Designing a minibinder against a Kribbella PemK/MazF family toxin

The target, a type II toxin-antitoxin system toxin: MSGPTEEVPAMSLLGVPVRRPAIQTAYWMPHELYDETDDRDHPVLVVSVDEVTRMAQVVTRTSNVGAGGPRAVSHPPEPQLQLDKPGWWRVFKRHHVPWVHFADEDVDVLGKIDAKTWERVLQALTGTEGPL

The starting design, a 90-residue minibinder: MREERRRELERLRREFRRNPDIPLGPRLADIARRFGARQARGELSPRERARLRRHGYDPDEGLSDEEIRAYKRMRAYRHRVYELVHELLL

The predicted pose of the binder on its target:
């Protein structure tokens, strides 16, 4: 199933690949790369990209009912993005992730989420932490 | 500052190659222990299992405690390398 996935060109520094993350795009990411204290890998959604700091802000997806936390944004299964289960975006907690983490060999690009869910995520993020 | 970070990266790469058994700190050991518990409960996702296979492990037989620690140590090492590379990008 070839859904279009926006592919951001990778670059390399001292043999370590670096990739600019794409906004509105989901990735599957090992937990160490966004939160060392988590014990499970999750899909993450890029909600902002900072060109100066070379960081992105992401929120995680959970499929555990009730684990979405305050203002969680539901997102039905979307198999084209390899999101086979119903889930919720945990907008109450953003993670700050360096661009270099997005090129790790264990990170998979899942794809851009639909505009309606994206709008709901943006609305839910208003007032949760600092600016995007 | 950039030259110093570059030298630090080179030292880390050398150190990791020379001493692959560098012990995990208490936090990383706890992470490895929790991973082992998830494995014992059959809770590793298909993506986690595929990733383990890419790194040469057999999740169908399960990873031993030593294999879990080695895997998590390698991921911790990568994380440290990425911190240094990120600082060089700034």

The site includes an acidic stretch of the target from Glu32 to Asp41, acidic loop residues Asp104 to Asp106, a strand surface at Trp28 and Asp108, and a greasy patch around Leu14, Val16 and Val100. All structures and binding outcomes here come from prediction, not measurement. Each design is made from, and compared with, the working design, meaning the best one up to that point. Swaps are always in the binder.

What does lysine in place of Arg47, in helix 3, do?

Result: Computed binding is about the same, and the starting design stays. Lysine lies against the target's Trp28, hydrogen-bonds to its Gln82 and forms a salt bridge with its Asp108, just as arginine does.

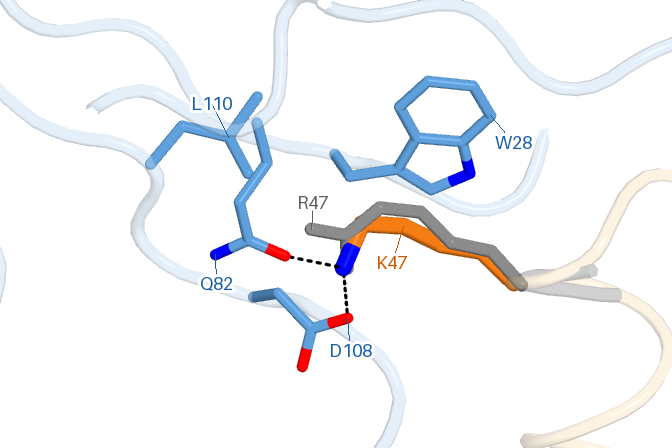
Lysine in place of Arg47 near target Trp28, Gln82 and Asp108, with the old side chain gray, the new one orange and target residues blue. Each close-up shows one of several predicted models, with close polar atoms joined by dashes; the text counts only contacts that most of the models share.

How does glutamine in place of the terminal Leu90 fare?

Result: The calculation has no real preference, so leucine stays. Contact with the side of target Thr53 gives way to a hydrogen bond with its backbone, apparently an even trade.

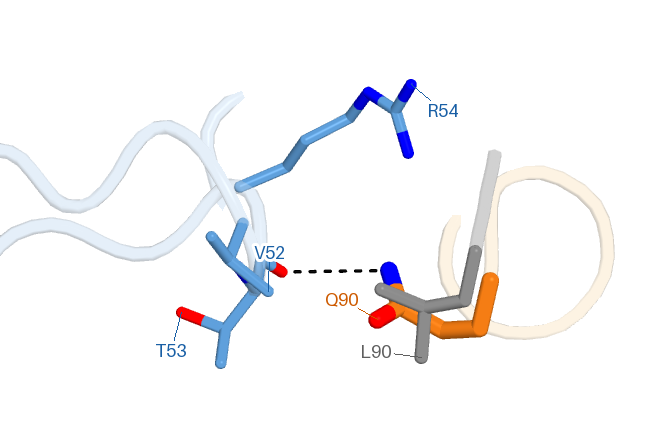
Glutamine in place of Leu90, beside target Val52, Thr53 and Arg54.

What about alanine in place of Arg13 in helix 1, with arginine in place of Glu48 in helix 3?

Result: The pair is strongly disfavored by the calculation and is dropped. Arg48 looks helpful, replacing a repulsion from target Asp41 with salt bridges to target Asp41 and Asp106. Ala13, however, loses the hydrogen bond to the backbone of target Leu14. That loss, or crowding of positive charge around Arg48, may be responsible.

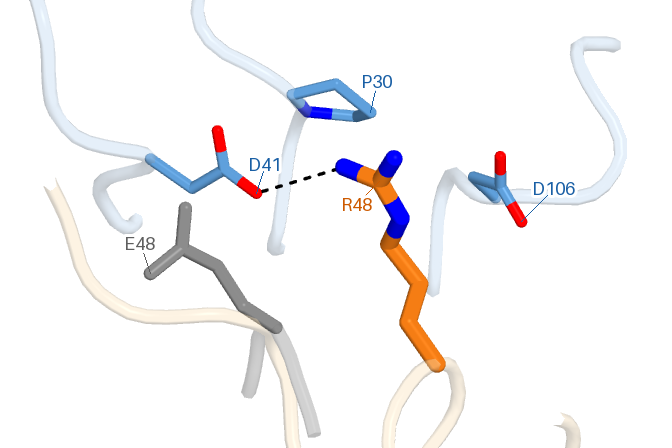
Arginine in place of Glu48 near target Pro30, Asp41 and Asp106, with the old binder laid onto the new pose.

What follows from serine in place of Arg75 and tyrosine in place of Arg78, both in helix 4?

Result: Computed binding goes down sharply, and both arginines stay. Arg75 pairs with target Glu32, and Arg78 with target Asp104, Glu105 and Asp106. The altered binder cannot be placed reliably, which suggests that this acidic surface needs positive charge from at least one of them.

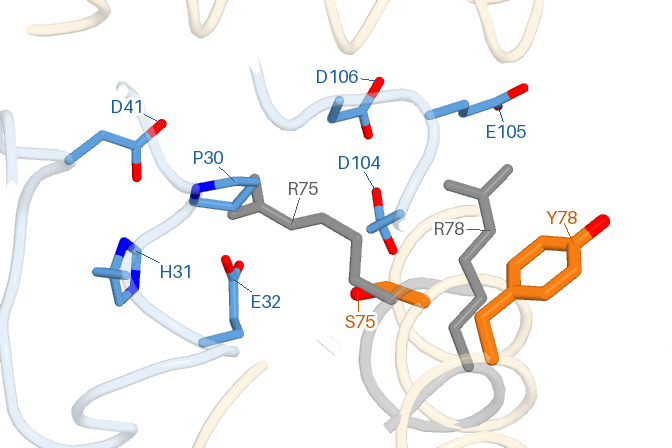
Tyrosine in place of Arg78 and serine in place of Arg75, with target Glu32, Asp104, Glu105 and Asp106.

How does a design fare with lysine in place of Arg47, lysine in place of Arg78, leucine in place of His79 and isoleucine in place of Leu88?

Result: It is expected to be a stronger binder and becomes the working design. Leu79, in helix 4, trades a hydrogen bond to target Glu36 for close contact with target Glu32, Leu33 and Glu36. Lys78 keeps only the bridge to target Glu105, while Lys47 and Ile88 keep their predecessors' partners. Better nonpolar contact at 79 is a plausible cause, though it is not tested alone.

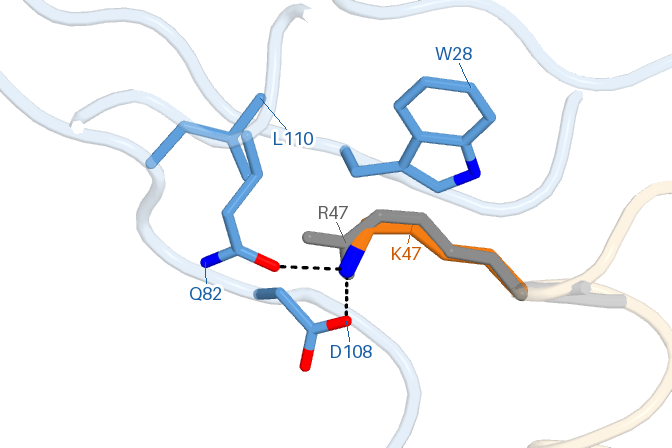
Lysine in place of Arg47, with target Trp28, Gln82, Asp108 and Leu110.

What comes of alanine in place of Ile22, lysine in place of Arg27, arginine in place of Lys47 and valine in place of Leu79?

Result: Computed binding holds level, and none is kept. Lys27, in helix 2, loses a salt bridge to target Glu36, and the shorter Val79 reaches only target Glu32. Position 22 stays off the target, and 47 keeps its partners. A new bridge from binder Arg51 to target Glu32 may offset the losses.

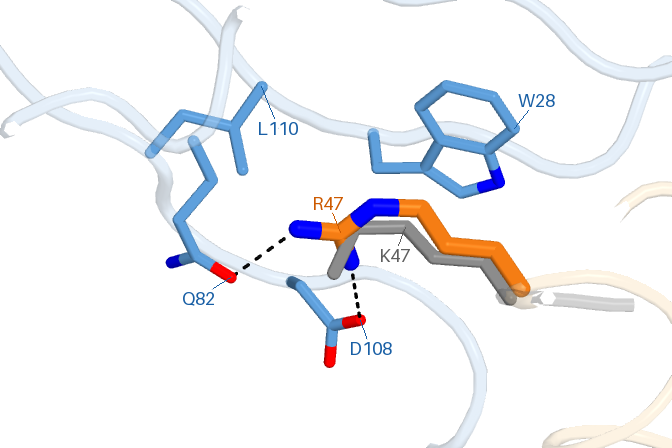
Arginine in place of Lys47, with target Trp28, Gln82, Asp108 and Leu110.

What happens with lysine in place of Arg27, tryptophan in place of Arg34, proline in place of Glu43 and arginine in place of Leu79?

Result: A much weaker binder is expected, so all are discarded. Lys27 again loses target Glu36, and Trp34 meets target His31. Pro43, in a loop, has only a backbone hydrogen bond where glutamate formed a salt bridge with target Arg40. Arg79 pairs with target Glu36 but gives up the contact with target Leu33. The blame cannot be assigned to one swap.

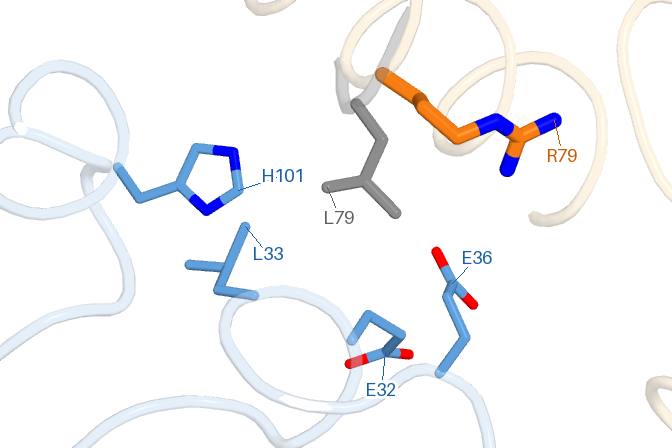
Arginine in place of Leu79, with target Glu32, Leu33, Glu36 and His101.

What does phenylalanine in place of Leu28, in helix 2, do?

Result: The calculation favors it, and it joins the working design. Leucine makes no lasting contact with the target, whereas the ring rests against target Glu32. The larger side chain probably helps by covering the glutamate's nonpolar stem.

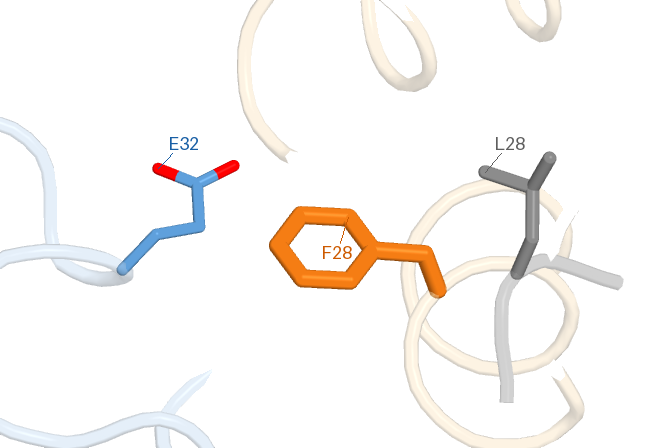
Phenylalanine in place of Leu28, beside target Glu32.

What about alanine in place of Arg6, isoleucine in place of Arg13, leucine in place of Gln39 and histidine in place of Lys47?

Result: Computed binding goes down, and the set is dropped. The helix 1 swaps loosen the hold on target Leu14, including the hydrogen bond to its backbone. His47 hydrogen-bonds to target Trp28 and Asp108 but lacks lysine's salt bridge, and Leu39 stays clear of the target. Binder Phe28 also leaves target Glu32, so several losses may contribute.

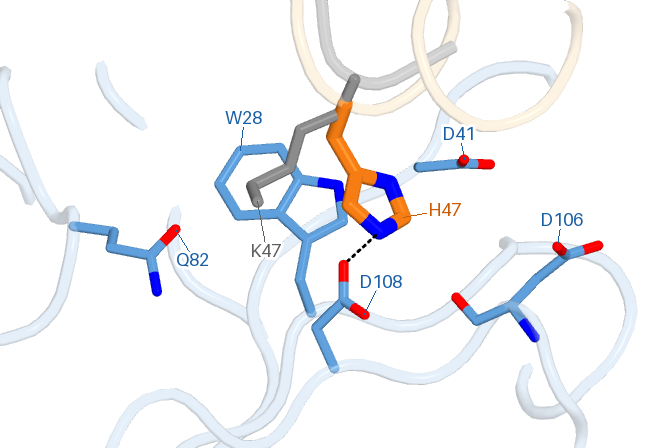
Histidine in place of Lys47, with target Trp28, Gln82 and Asp108.

What follows from tyrosine in place of Phe28, tryptophan in place of Arg34, tyrosine in place of Glu48 and tyrosine in place of Arg54?

Result: The calculation disfavors this design heavily, and it is set aside. The binder shifts on the target, and of the new rings only Tyr48 finds a steady partner, target Trp28. Gone are Arg34's contacts with target Thr37 and Asp39, and binder Arg54's with target Glu105 and Asp106. Taking arginines away from acidic loops is a likely cost.

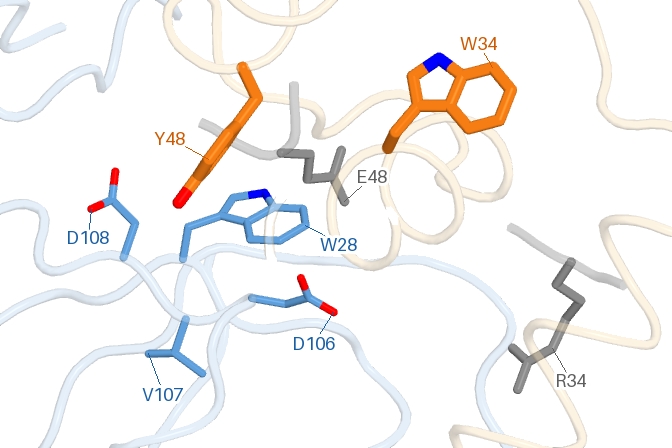
Tyrosine in place of Glu48 and tryptophan in place of Arg34, with target Trp28, Asp106 and Asp108 and the old binder laid onto the new pose.

How do aspartate in place of Glu15 in helix 1 and tryptophan in place of Lys72 in helix 4 fare?

Result: Computed binding goes up, and both are carried forward. Trp72 lies against target Glu32, replacing a salt bridge, while binder Arg51 gains a bridge to that glutamate and binder Arg27 bonds to its backbone. Position 15 is away from the target either way, so tryptophan is the likelier contributor, though this is not isolated.

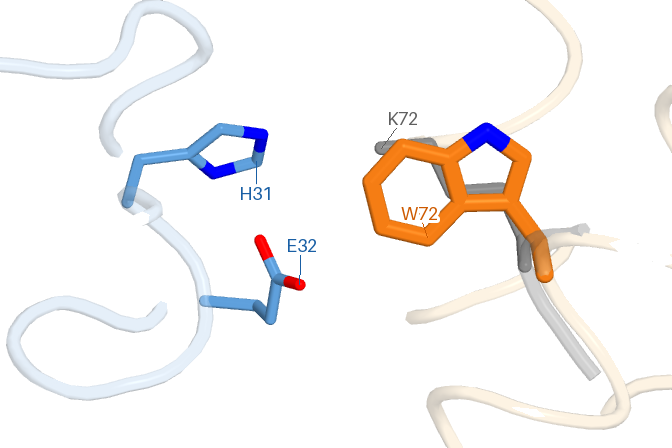
Tryptophan in place of Lys72, beside target His31 and Glu32.

What does aspartate in place of Glu43 do?

Result: The calculation rates the two alike, and glutamate stays. The shorter acid still forms the salt bridge with target Arg40, so side-chain length seems to matter little here.

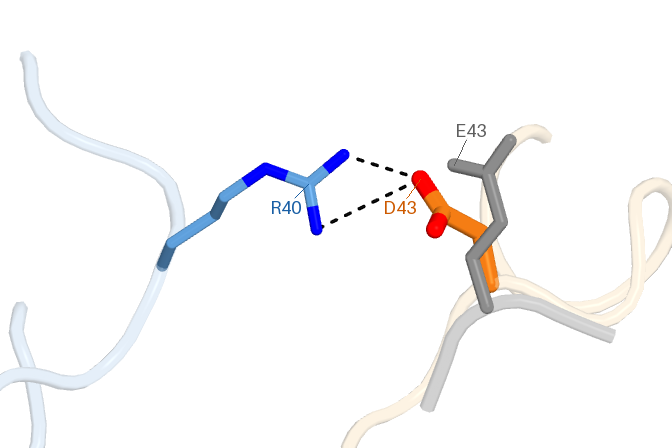
Aspartate in place of Glu43, beside target Arg40.

What comes of tyrosine in place of Phe28 and methionine in place of Ile88?

Result: Binding is predicted to be about equal, and neither is kept. Tyr28 turns from target Glu32 to target Glu36, adding a hydrogen bond. Met88, like isoleucine, rests on target Leu14. Each apparently offers a comparable contact.

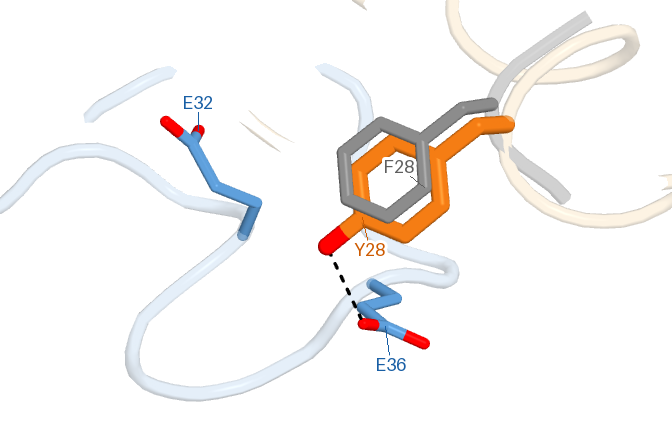
Tyrosine in place of Phe28, with target Glu32 and Glu36.

How does tyrosine in place of Ser45, in the loop before helix 3, fare?

Result: Computed binding scarcely moves, so serine stays. The ring reaches target Arg40, which serine does not, but this extra contact brings no evident gain.

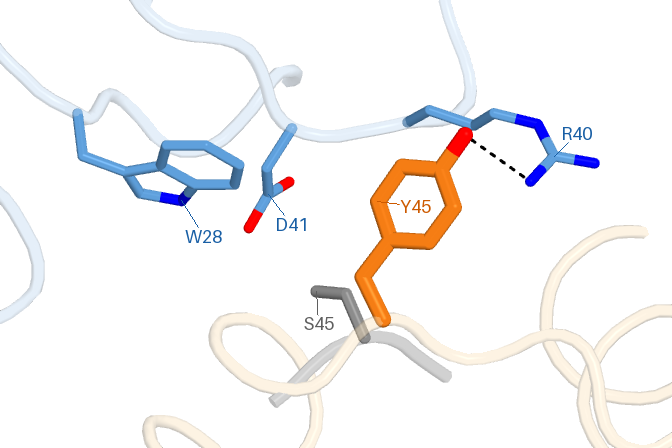
Tyrosine in place of Ser45, with target Trp28, Arg40 and Asp41.

What about isoleucine in place of Tyr82, in helix 4?

Result: It is expected to be a weaker binder, and tyrosine stays. Tyrosine spans target Val16, Leu33, Val100, His101 and Asp104, and hydrogen-bonds to the last. Isoleucine reaches only Val100 and His101, suggesting that this pocket rewards the ring's size, its hydroxyl or both.

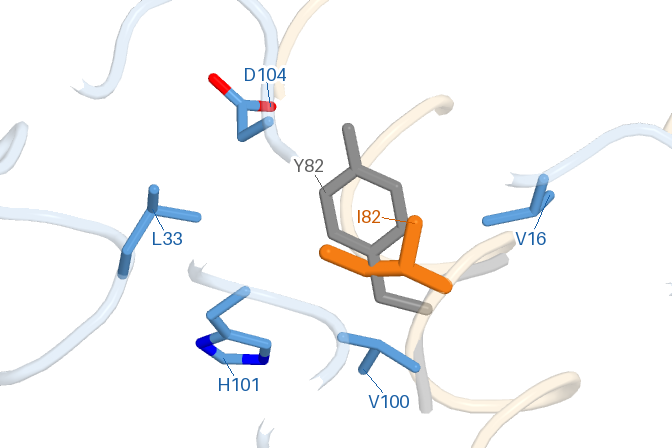
Isoleucine in place of Tyr82, with target Val16, Leu33, Val100, His101 and Asp104.

What happens with tryptophan in place of Lys47?

Result: The calculation is indifferent, and lysine remains. Tryptophan gives up the hydrogen bond to target Gln82 and the bridge to target Asp108, but spreads across target Trp28, Asp108 and Leu110. Broader contact seems to make up for the lost charge.

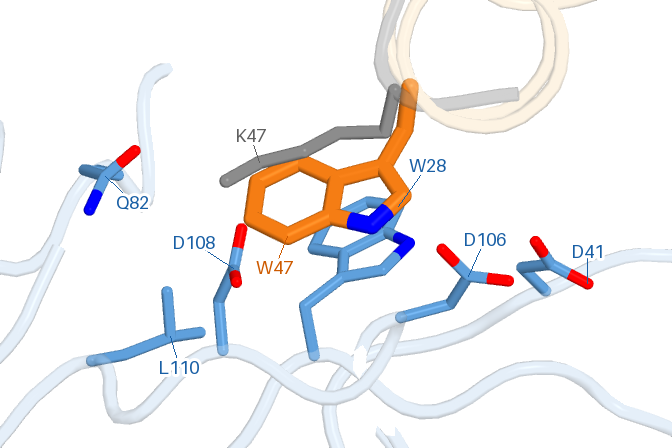
Tryptophan in place of Lys47, with target Trp28, Gln82, Asp108 and Leu110.

What does asparagine in place of Ser45 do?

Result: No real change in binding is predicted, and serine stays. Asparagine only grazes target Trp28, consistent with a tolerant position at the rim.

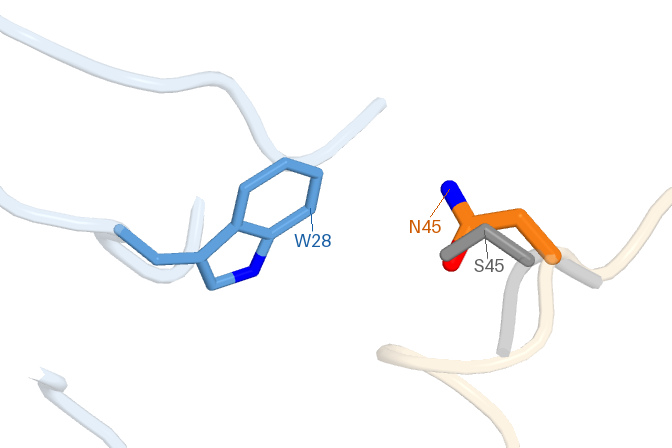
Asparagine in place of Ser45, near target Trp28.

How does lysine in place of Arg51, in helix 3, fare?

Result: Computed binding is much the same, and arginine stays. Lysine loses target Pro30 and Glu32 but keeps the bridge to target Asp41 and contact with target Asp106, which apparently suffice.

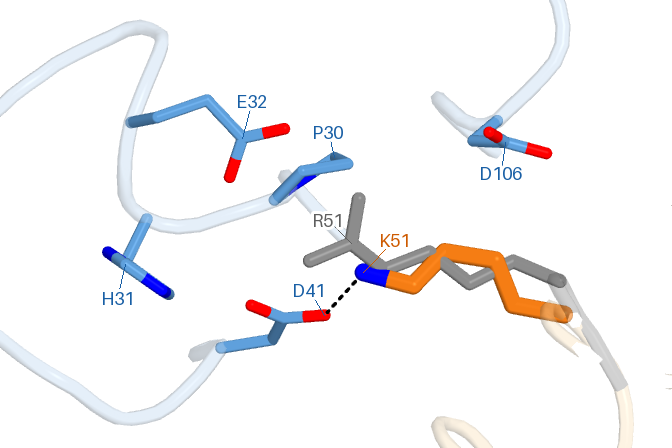
Lysine in place of Arg51, with target Pro30, Glu32, Asp41 and Asp106.

The best design overall carries Asp15, Phe28, Lys47, Trp72, Lys78, Leu79 and Ile88. It is expected to be a much stronger binder than the start, and its interface is predicted with confidence.

Its sequence: MREERRRELERLRRDFRRNPDIPLGPRFADIARRFGARQARGELSPKERARLRRHGYDPDEGLSDEEIRAYWRMRAYKLRVYELVHEILL

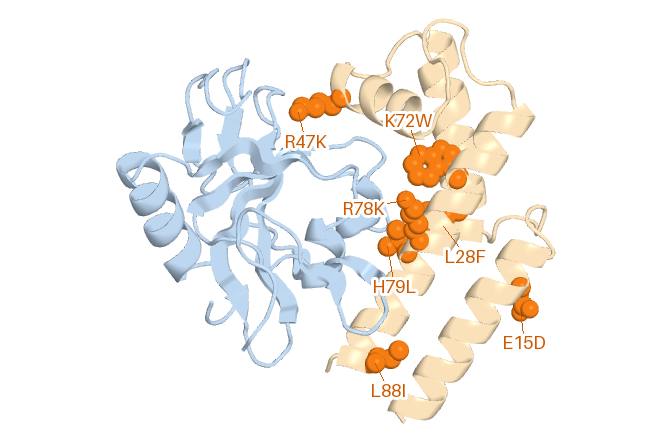
The whole final complex, with the target pale blue, the binder pale orange and side chains that differ from the start as orange spheres.

For this target, the predictions favor positive charge facing the acidic loops, together with large rings beside target Glu32. Binder Arg34, Arg51, Arg54, Arg75 and Lys78 supply the charge, with lysine acceptable at 51. Phe28 and Trp72 supply the rings, though only Phe28 shows its benefit alone. In helix 4, the predictions favor Tyr82 in its pocket and nonpolar side chains at 79 and 88, against target Leu33 and Leu14. Either acid at 43 pairs with target Arg40, while 45, 47 and 90 allow some variety.

The clearest things to avoid are shrinking Tyr82 to isoleucine and removing the charges at 75 and 78 together. Replacing Arg13 or Glu48, or putting tryptophan at 34, occurs only in disfavored designs, but always alongside other swaps, so those cautions are less certain.